The target is NADH dehydrogenase [ubiquinone] 1 beta subcomplex subunit 7 from Harpegnathos saltator.

Target sequence: MLVSEEDMIAAKIPLNKRDFCAHKYMDLLECQRHHYPFMLKCAHEKHEYHHCLADDAVLRLKEYERERRLLERKKRIQATAA

Starting antibody Fv, numbered sequentially along each chain: VH: EVQLVESGGGLVQPGGSLRLSCAASEFNVEYSYMSWVRQAPGKGLEWVSVITSEGRIYYADSVKGRFTISRDNSKNTLYLQMNSLRAEDTGVYYCARRLLTRFDYWGQGTLVTVSS VL: DIQMTQSPSSLSASVGDRVTITCQASQDVRYLLNWYQQKPGKAPKLLIFDATTLQTGVPSRFSASGSGTDFTFTISSLQPEDIATYYCHQAQDYPETFGQGTRLEIK

The two are predicted to dock like this:
Amino acid sequence: MLVSEEDMIAAKIPLNKRDFCAHKYMDLLECQRHHYPFMLKCAHEKHEYHHCLADDAVLRLKEYERERRLLERKKRIQATAA
Amino acid sequence: EVQLVESGGGLVQPGGSLRLSCAASEFNVEYSYMSWVRQAPGKGLEWVSVITSEGRIYYADSVKGRFTISRDNSKNTLYLQMNSLRAEDTGVYYCARRLLTRFDYWGQGTLVTVSS
Amino acid sequence: DIQMTQSPSSLSASVGDRVTITCQASQDVRYLLNWYQQKPGKAPKLLIFDATTLQTGVPSRFSASGSGTDFTFTISSLQPEDIATYYCHQAQDYPETFGQGTRLEIK
């Protein structure tokens, strides 16, 4: 986590936004606040936030698949020993 | 918690230069908005500059072209390079962290005196 | 640039008094208005942010209200440790600006 939980709480970040990409979400909020009501001026910050979410999802998928393969190997080893 | 420690202040002649440093602990300067705020003796607070987490920089008109805010993320340190110093730049310079719209943590300040 | 004007510039009050300080912005700052306390020789301390929200750890005798251009800061029952200068601060636009400050003393 690049932003501490304490800082996310202090910034009143919604629970569903308190993830690895919270720092990009906060950049988007700052831009929107600064440019209100012309929210379309924050296209760069919105893109960066969604890019972070996509990268994080890919990383999490890779870790899930790695753990699945390690579990399947463990099952095969235990079955052979039996 | 969060700590901000300024250094680099001192006495300098008009036209001279100084570089202020602000060492941060317990949070990452890289992913934070960091600012300098100054206070002339006996006077109020004056916002000087901000650097955003993405590296965008804004300055007060009174310092634009003379001061440069920067950071070294590997040292978790914020800097203010002050060139072409004037008597009116005299004051205590505070390093402050900005959480969205407010300054939630401040250093104790470093004194800059610009005098002949 | 947005000018912030505080009233009064200084005031003197007794322990237990209700103290009110006002801040007026030259342009609409919505809710993006904060209040800081600065004791002599010390750095400012955040008390209230986004017009009305009390910072964690700040006593409940401090409160604030307002939006747009007119803002009010209140100490409901003045304590000896509240001797300080108080500043409002707008974060709507760069350059960010502070009020000139209100020096509060105990009678």

All structures and outcomes here are computed predictions rather than measurements, and real binding may differ.

Trial 1, heavy Arg102Lys + light Arg30Ile, gives a poorer predicted binder than the starting design. Heavy Arg102 hydrogen-bonds to the backbone of target Ala10, while light Arg30 bonds to the backbone of target Arg33 and rests against Tyr36. Lysine is shorter and isoleucine has no side-chain donor, so both bonds may suffer, but the variant cannot be placed reliably on the target.

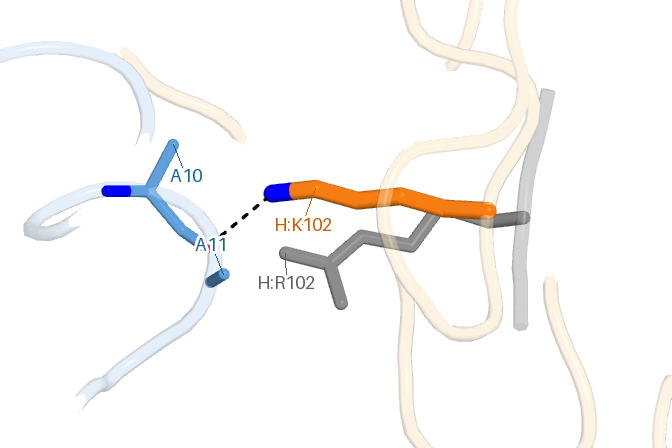
Heavy Arg102Lys beside target Ala10 and Ala11, with the old side chain gray, the new one orange and target residues blue. Here and below, any dashes link polar atoms that lie close in one sampled model; only those that persist from model to model count as bonds in the text.

Trial 2 makes heavy Tyr31Val + light Tyr94Leu and is also a poorer predicted binder. Heavy Tyr31 lies against target Leu2 and His23, and light Tyr94 against target His34. The new contacts are uncertain, but smaller aliphatic side chains probably cover these histidines less well than flat rings do.

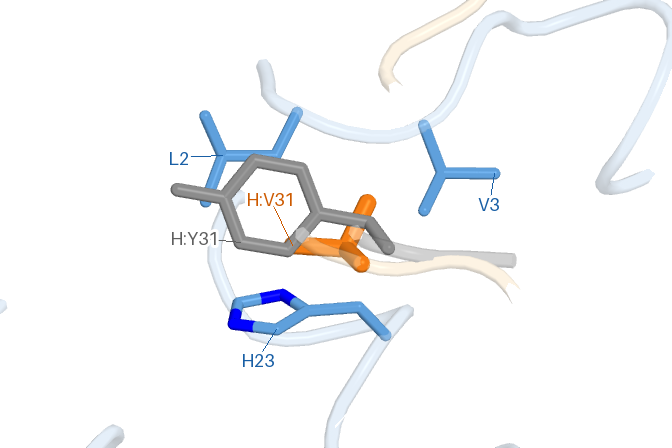
Heavy Tyr31Val with target Leu2, Val3 and His23.

In trial 3, heavy Arg56Ile + heavy Arg97Glu yields a poorer predicted binder. The original arginines form salt bridges with target Glu45 and Asp7, respectively. No dependable pose emerges, plausibly because one positive charge is removed and the other reversed beside an acid.

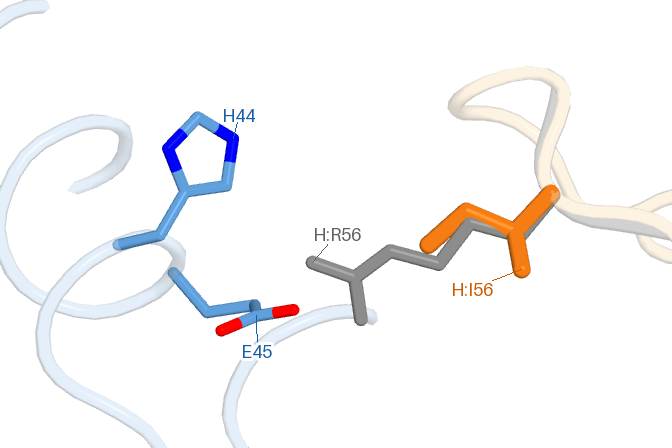
Heavy Arg56Ile, overlaid on the earlier design's pose, near target His44 and Glu45.

Trial 4, heavy Ser53Val + heavy Glu54Ser, gives a better predicted binder and becomes the best design so far. In CDR-H2, heavy Glu54 hydrogen-bonds to target His44 but sits close to two target acids, Asp27 and Glu45. Serine removes that negative charge and instead touches and hydrogen-bonds to Glu45. Heavy Val53 trades a hydrogen bond to target Asp27 for packing against it. Elsewhere, heavy Arg56 gains a bond to the backbone of target Lys41, and heavy Leu100 loses contact with target Met26. Relief of repulsion is a likely explanation, though neither mutation is tested alone.

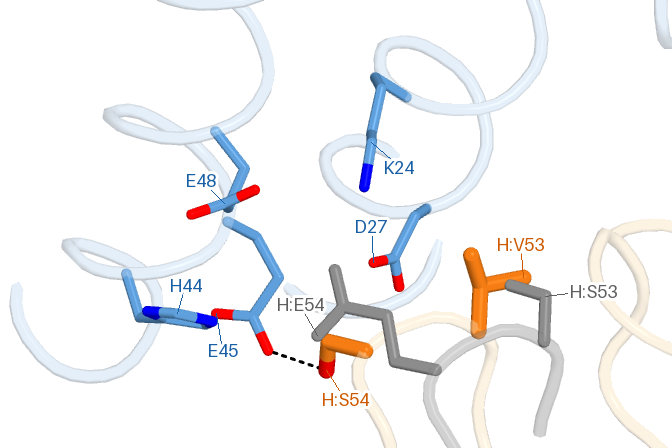
Heavy Ser53Val + heavy Glu54Ser among target Lys24, Asp27, His44, Glu45 and Glu48.

With light Phe49Trp + light Gln92Asn, trial 5 is about as good a predicted binder as the best design so far, and is not kept. Light Phe49, a framework residue, only grazes target Ala10, whereas the larger tryptophan leans on target Lys12. Light Asn92 lacks the bond that the Gln92 backbone makes to target His34. The gain and loss may cancel.

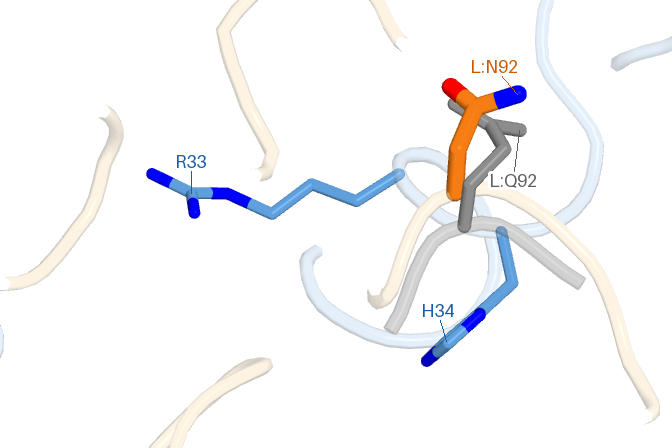
Light Gln92Asn beside target Arg33 and His34.

Heavy Asn28Tyr + heavy Arg56Gly makes trial 6 a far poorer predicted binder. Heavy Asn28 merely brushes target Leu2, but heavy Arg56 holds both target Glu45 and the Lys41 backbone. Glycine cannot replace those side-chain interactions and may loosen the loop. With no trustworthy pose, harm from the added tyrosine cannot be excluded.

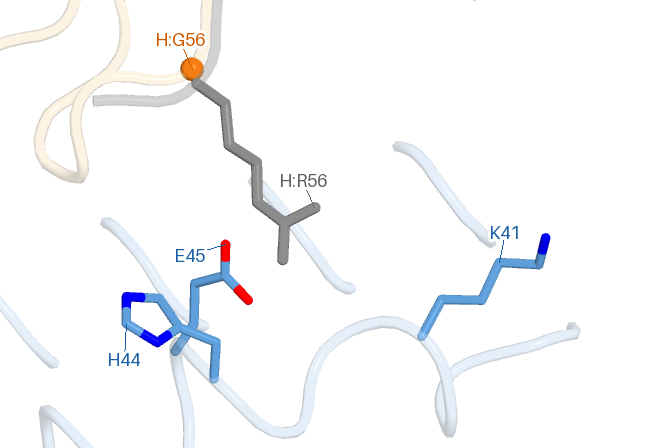
Heavy Arg56Gly with target Lys41, His44 and Glu45.

Trial 7 introduces light Arg30Gly + light Asp50Phe, and the result is a poorer predicted binder. Light Arg30's contacts with target Arg33 and Tyr36 disappear, as does light Asp50's salt bridge to Arg33, and neither replacement engages the target steadily. The heavy chain picks up contacts with target Met26, Asp27 and Glu45, apparently without making up the loss.

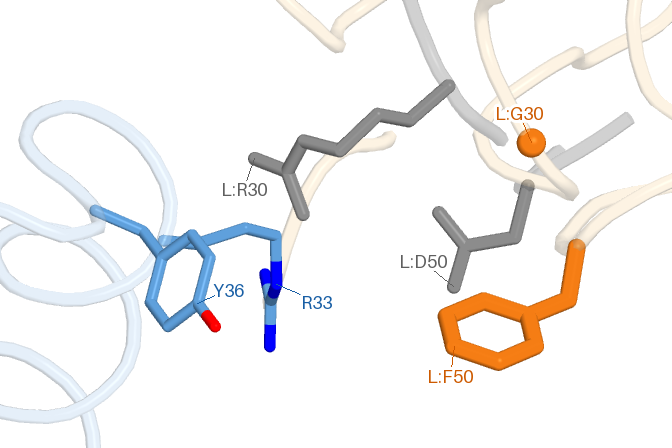
Light Arg30Gly + light Asp50Phe near target Arg33 and Tyr36.

Trial 8, heavy Arg97Asn + heavy Leu100Pro, is a much poorer predicted binder. Both positions lie in CDR-H3, where Arg97 pairs with target Asp7 and Leu100 sits against target Ala11. Asparagine has no charge, and proline restricts the backbone, so either could explain why the variant finds no clear placement.

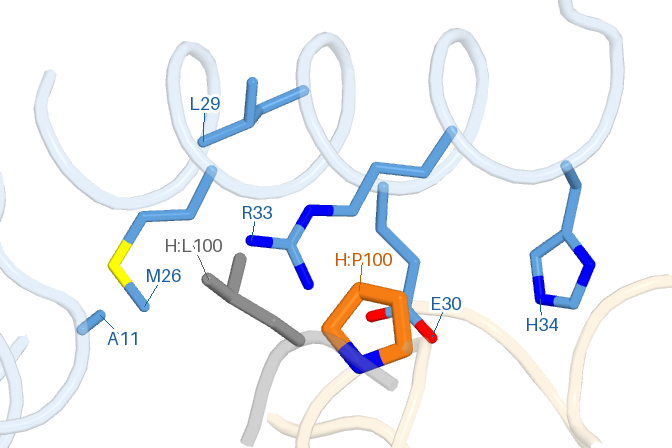
Heavy Leu100Pro, overlaid on the earlier design's pose, with target Ala11, Met26, Leu29, Glu30, Arg33 and His34.

In trial 9, heavy Ser54Asn + heavy Arg97Phe produces a far poorer predicted binder. Its contacts cannot be read with confidence. Asparagine could in principle preserve serine's hydrogen bond to target Glu45, but phenylalanine cannot form a salt bridge with target Asp7. Glutamate, asparagine and phenylalanine at heavy 97 all accompany setbacks, suggesting that the positive charge matters.

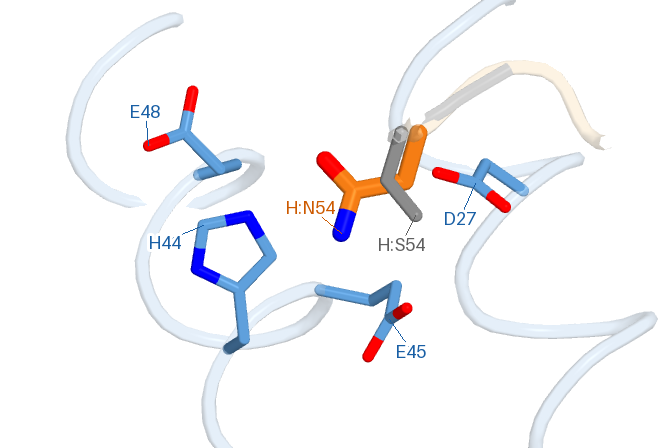
Heavy Ser54Asn, overlaid on the earlier design's pose, with target Asp27, His44, Glu45 and Glu48.

Trial 10 combines heavy Tyr33Phe + heavy Leu100Pro and is a much poorer predicted binder. In the best design so far, heavy Tyr33 hydrogen-bonds to the side chain and backbone of target Asp27 and lies against Asp27 and Glu30. Phenylalanine keeps the ring without the hydroxyl. The pose is unresolved, and the accompanying proline prevents a separate judgment of that hydroxyl.

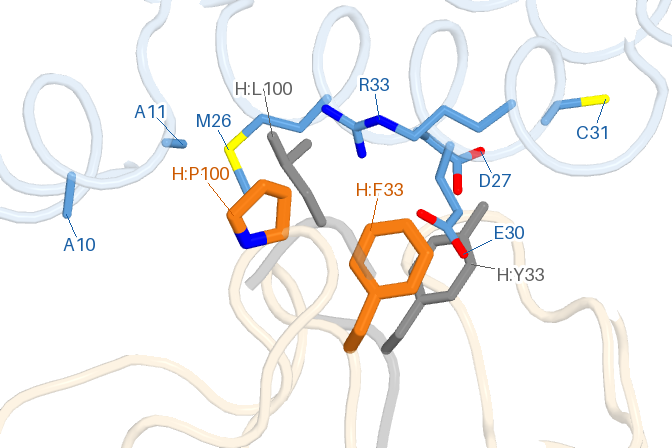
Heavy Tyr33Phe + heavy Leu100Pro among target Ala10, Ala11, Met26, Asp27, Glu30, Cys31 and Arg33.

Heavy Arg56Ile + heavy Leu100Ser, in trial 11, gives a far poorer predicted binder. Isoleucine gives up the charge that pairs with target Glu45, while small, polar serine offers little nonpolar surface to target Ala11. Both losses may contribute, although the modelled complex is too uncertain to show this.

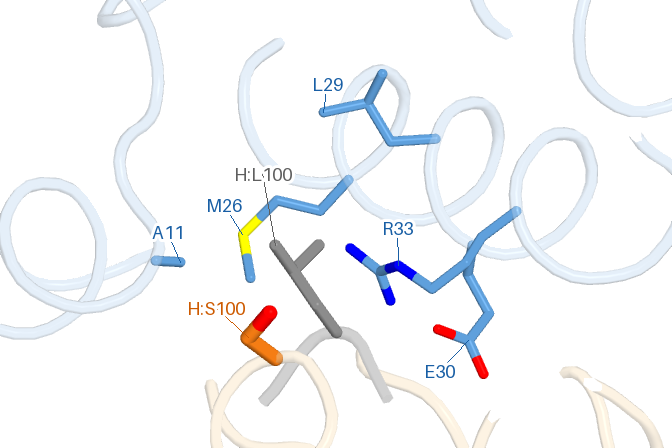
Heavy Leu100Ser with target Ala11, Met26, Leu29, Glu30 and Arg33.

Trial 12 makes heavy Leu99Val + light Asp50Ile, a much poorer predicted binder. Heavy Leu99 nestles against Asp7, Ala10 and Ala11 on a target helix, which the shorter valine may struggle to reach. Isoleucine also removes the acid paired with target Arg33. Again, no reliable pose shows where the replacements sit.

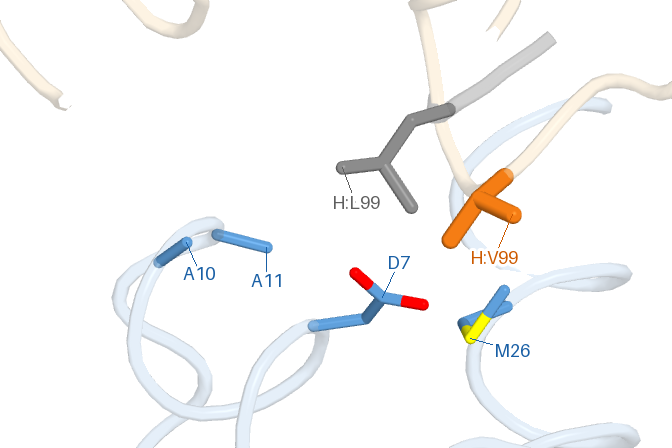
Heavy Leu99Val beside target Asp7, Ala10, Ala11 and Met26.

With heavy Tyr31His + heavy Leu100Phe, trial 13 is a far poorer predicted binder. Histidine offers a smaller, more polar ring to target Leu2 and His23, and phenylalanine puts rigid bulk where leucine meets target Ala11. A mismatch in shape is plausible, though the new arrangement is unclear.

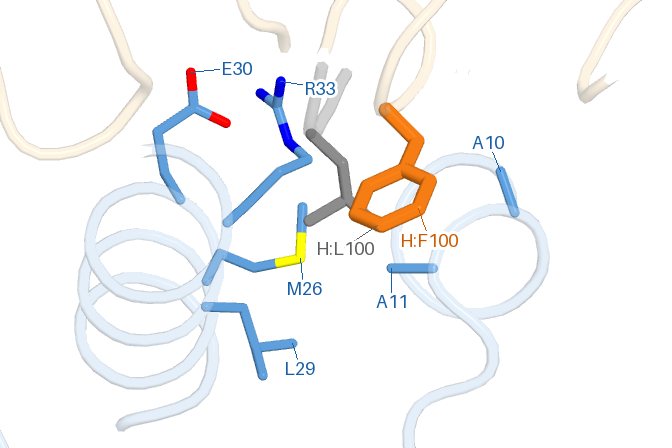
Heavy Leu100Phe with target Ala10, Ala11, Met26, Leu29, Glu30 and Arg33.

In trial 14, heavy Ser32Tyr + light Leu32Phe yields a better predicted binder, and both mutations are carried forward. Heavy Ser32 in CDR-H1 has no lasting contact, whereas tyrosine reaches target Val3 and Asp7 and hydrogen-bonds to the latter. Light Phe32 rests on target Arg33 as leucine does. Heavy Ser54 also gains a bond to target Asp27, and heavy Arg56 packs against target Glu45.

The improvement comes even though light Asp50 loses its salt bridge to target Arg33 and heavy Arg98 now lies near that positive residue. The bridge therefore appears dispensable in this design. The tyrosine's new contacts are the most visible explanation, but the credit belongs to the pair.

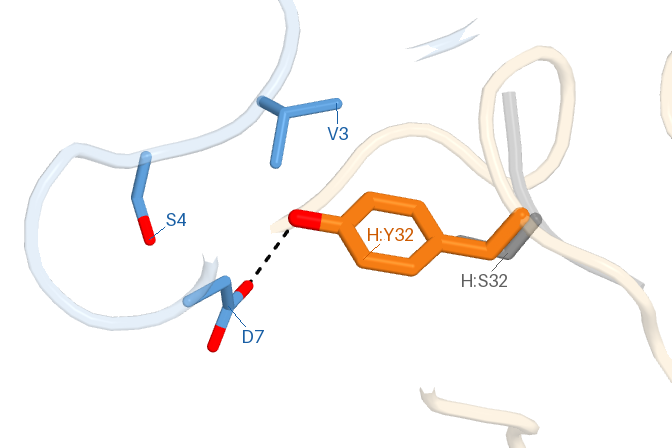
Heavy Ser32Tyr beside target Val3, Ser4 and Asp7.

Trial 15, heavy Thr101Ser + light Asp93Gly, is a better predicted binder and becomes the best design so far. Heavy Thr101 presses against target Arg33, while serine only skims target Glu30 and Arg33. Light residue 93 hardly meets target His34 before or after. These contacts do not explain the gain.

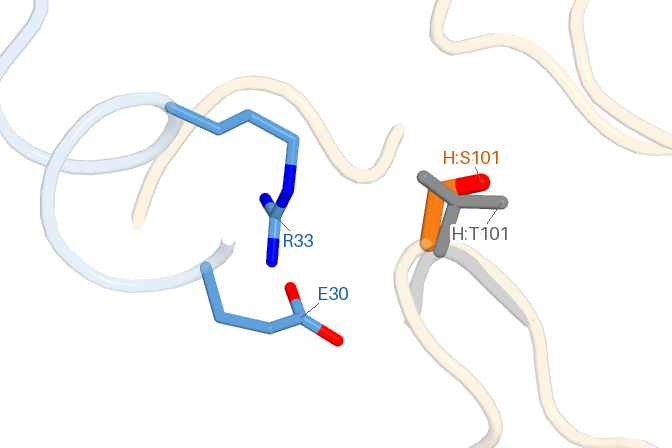
Heavy Thr101Ser near target Glu30 and Arg33.

Heavy Tyr58Asp + heavy Leu100Glu makes trial 16 a far poorer predicted binder. Aspartate loses the tyrosine's contact with target His34. In the best design so far, heavy Leu100 fits against target Ala11, Met26, Leu29 and Glu30, and its backbone bonds to Glu30. Glutamate retains only the Ala11 contact, probably because a carboxylate is ill suited to a largely nonpolar patch bordered by an acid.

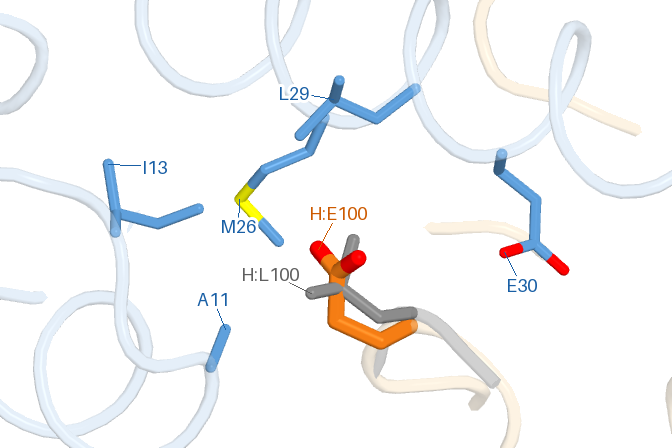
Heavy Leu100Glu among target Ala11, Ile13, Met26, Leu29 and Glu30.

Trial 17, heavy Tyr33Arg + heavy Ser101Asn, is neither a clearly better nor a clearly poorer predicted binder, and is set aside. Heavy Arg33 preserves the contacts with target Glu30 and the Asp27 backbone and forms a salt bridge to Asp27, but brings positive charge near the target's own Arg33. Heavy Asn101 hydrogen-bonds to target Arg33 and, through its backbone, to target Glu30. Further contacts appear nearby, yet repulsion and the cost of burying polar groups may offset them.

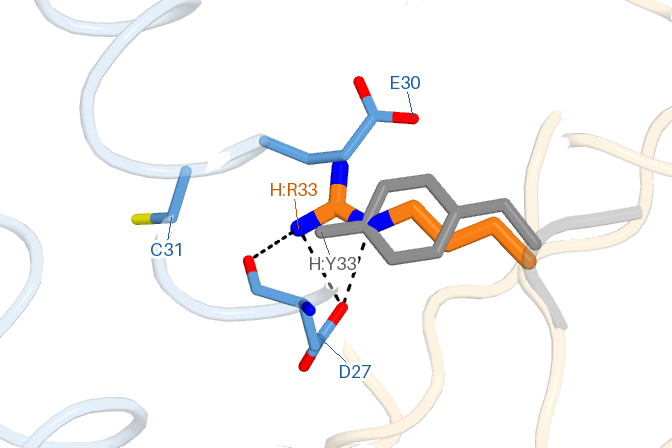
Heavy Tyr33Arg with target Asp27, Glu30 and Cys31.

In trial 18, heavy Leu100Phe + light Phe32Trp gives a poorer predicted binder. Light Trp32 still lies against target Arg33. Heavy Phe100 keeps target Leu29 and Glu30 but loses Ala11 and Met26, and its backbone bond shifts from Glu30 to Arg33. This suggests that the patch needs leucine's shape as well as its hydrophobicity.

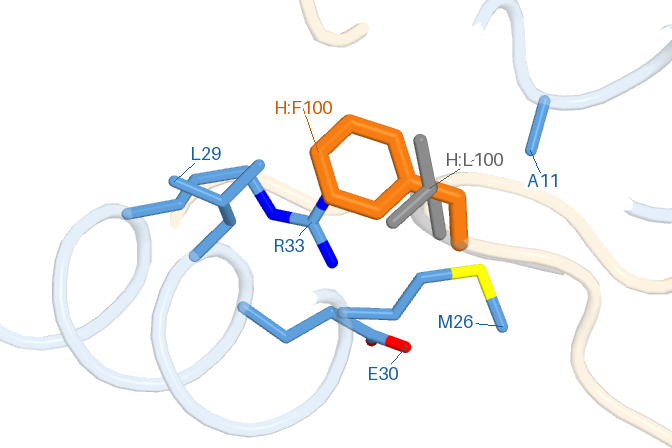
Heavy Leu100Phe beside target Ala11, Met26, Leu29, Glu30 and Arg33.

The overall best is the design from trial 15, carrying heavy Ser32Tyr + heavy Ser53Val + heavy Glu54Ser + heavy Thr101Ser + light Leu32Phe + light Asp93Gly. It is a far better predicted binder than the start, with moderate confidence in its modelled interface.

Final sequence: VH: EVQLVESGGGLVQPGGSLRLSCAASEFNVEYYYMSWVRQAPGKGLEWVSVITVSGRIYYADSVKGRFTISRDNSKNTLYLQMNSLRAEDTGVYYCARRLLSRFDYWGQGTLVTVSS VL: DIQMTQSPSSLSASVGDRVTITCQASQDVRYFLNWYQQKPGKAPKLLIFDATTLQTGVPSRFSASGSGTDFTFTISSLQPEDIATYYCHQAQGYPETFGQGTRLEIK

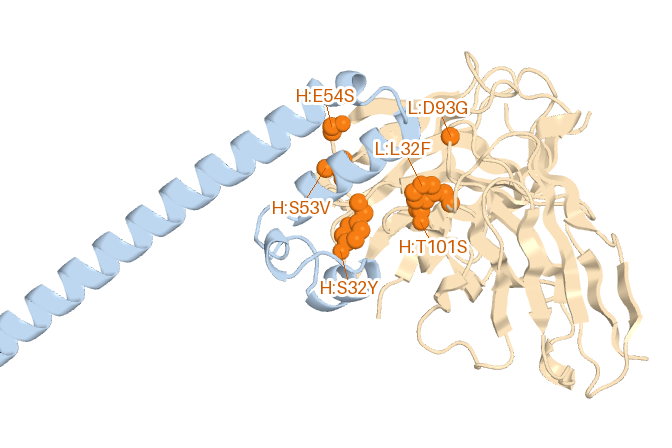
The whole final complex, with the target pale blue, the binder pale orange and side chains that differ from the start as orange spheres.

Because mutations come in pairs, preferences at single positions are inferences. The predictions favor positive charges facing the target's helical acids: heavy Arg97 at Asp7, heavy Arg56 at Glu45 and the untested heavy Arg98 at Glu30. Around them they favor neutral partners, with heavy Val53 and Ser54 by target Asp27 and Glu45, and heavy Tyr32 reaching target Asp7. At heavy 33, tyrosine bonds to target Asp27, and arginine is tolerated alongside heavy Asn101.

For the nonpolar patch around target Ala10, Ala11, Met26 and Leu29, the predictions favor leucines at heavy 99 and 100. Tyrosines cover the target's histidines, heavy 31 at His23 and heavy 58 and light 94 at His34. Light Arg30 and Phe32 hold target Arg33, and small residues are favored together at heavy 101 and light 93. The changes to avoid are acids at heavy 54, 97 or 100, loss of the arginines at heavy 56, heavy 97 or light 30, smaller side chains against the histidines, and proline, polar or aromatic replacements for heavy Leu100.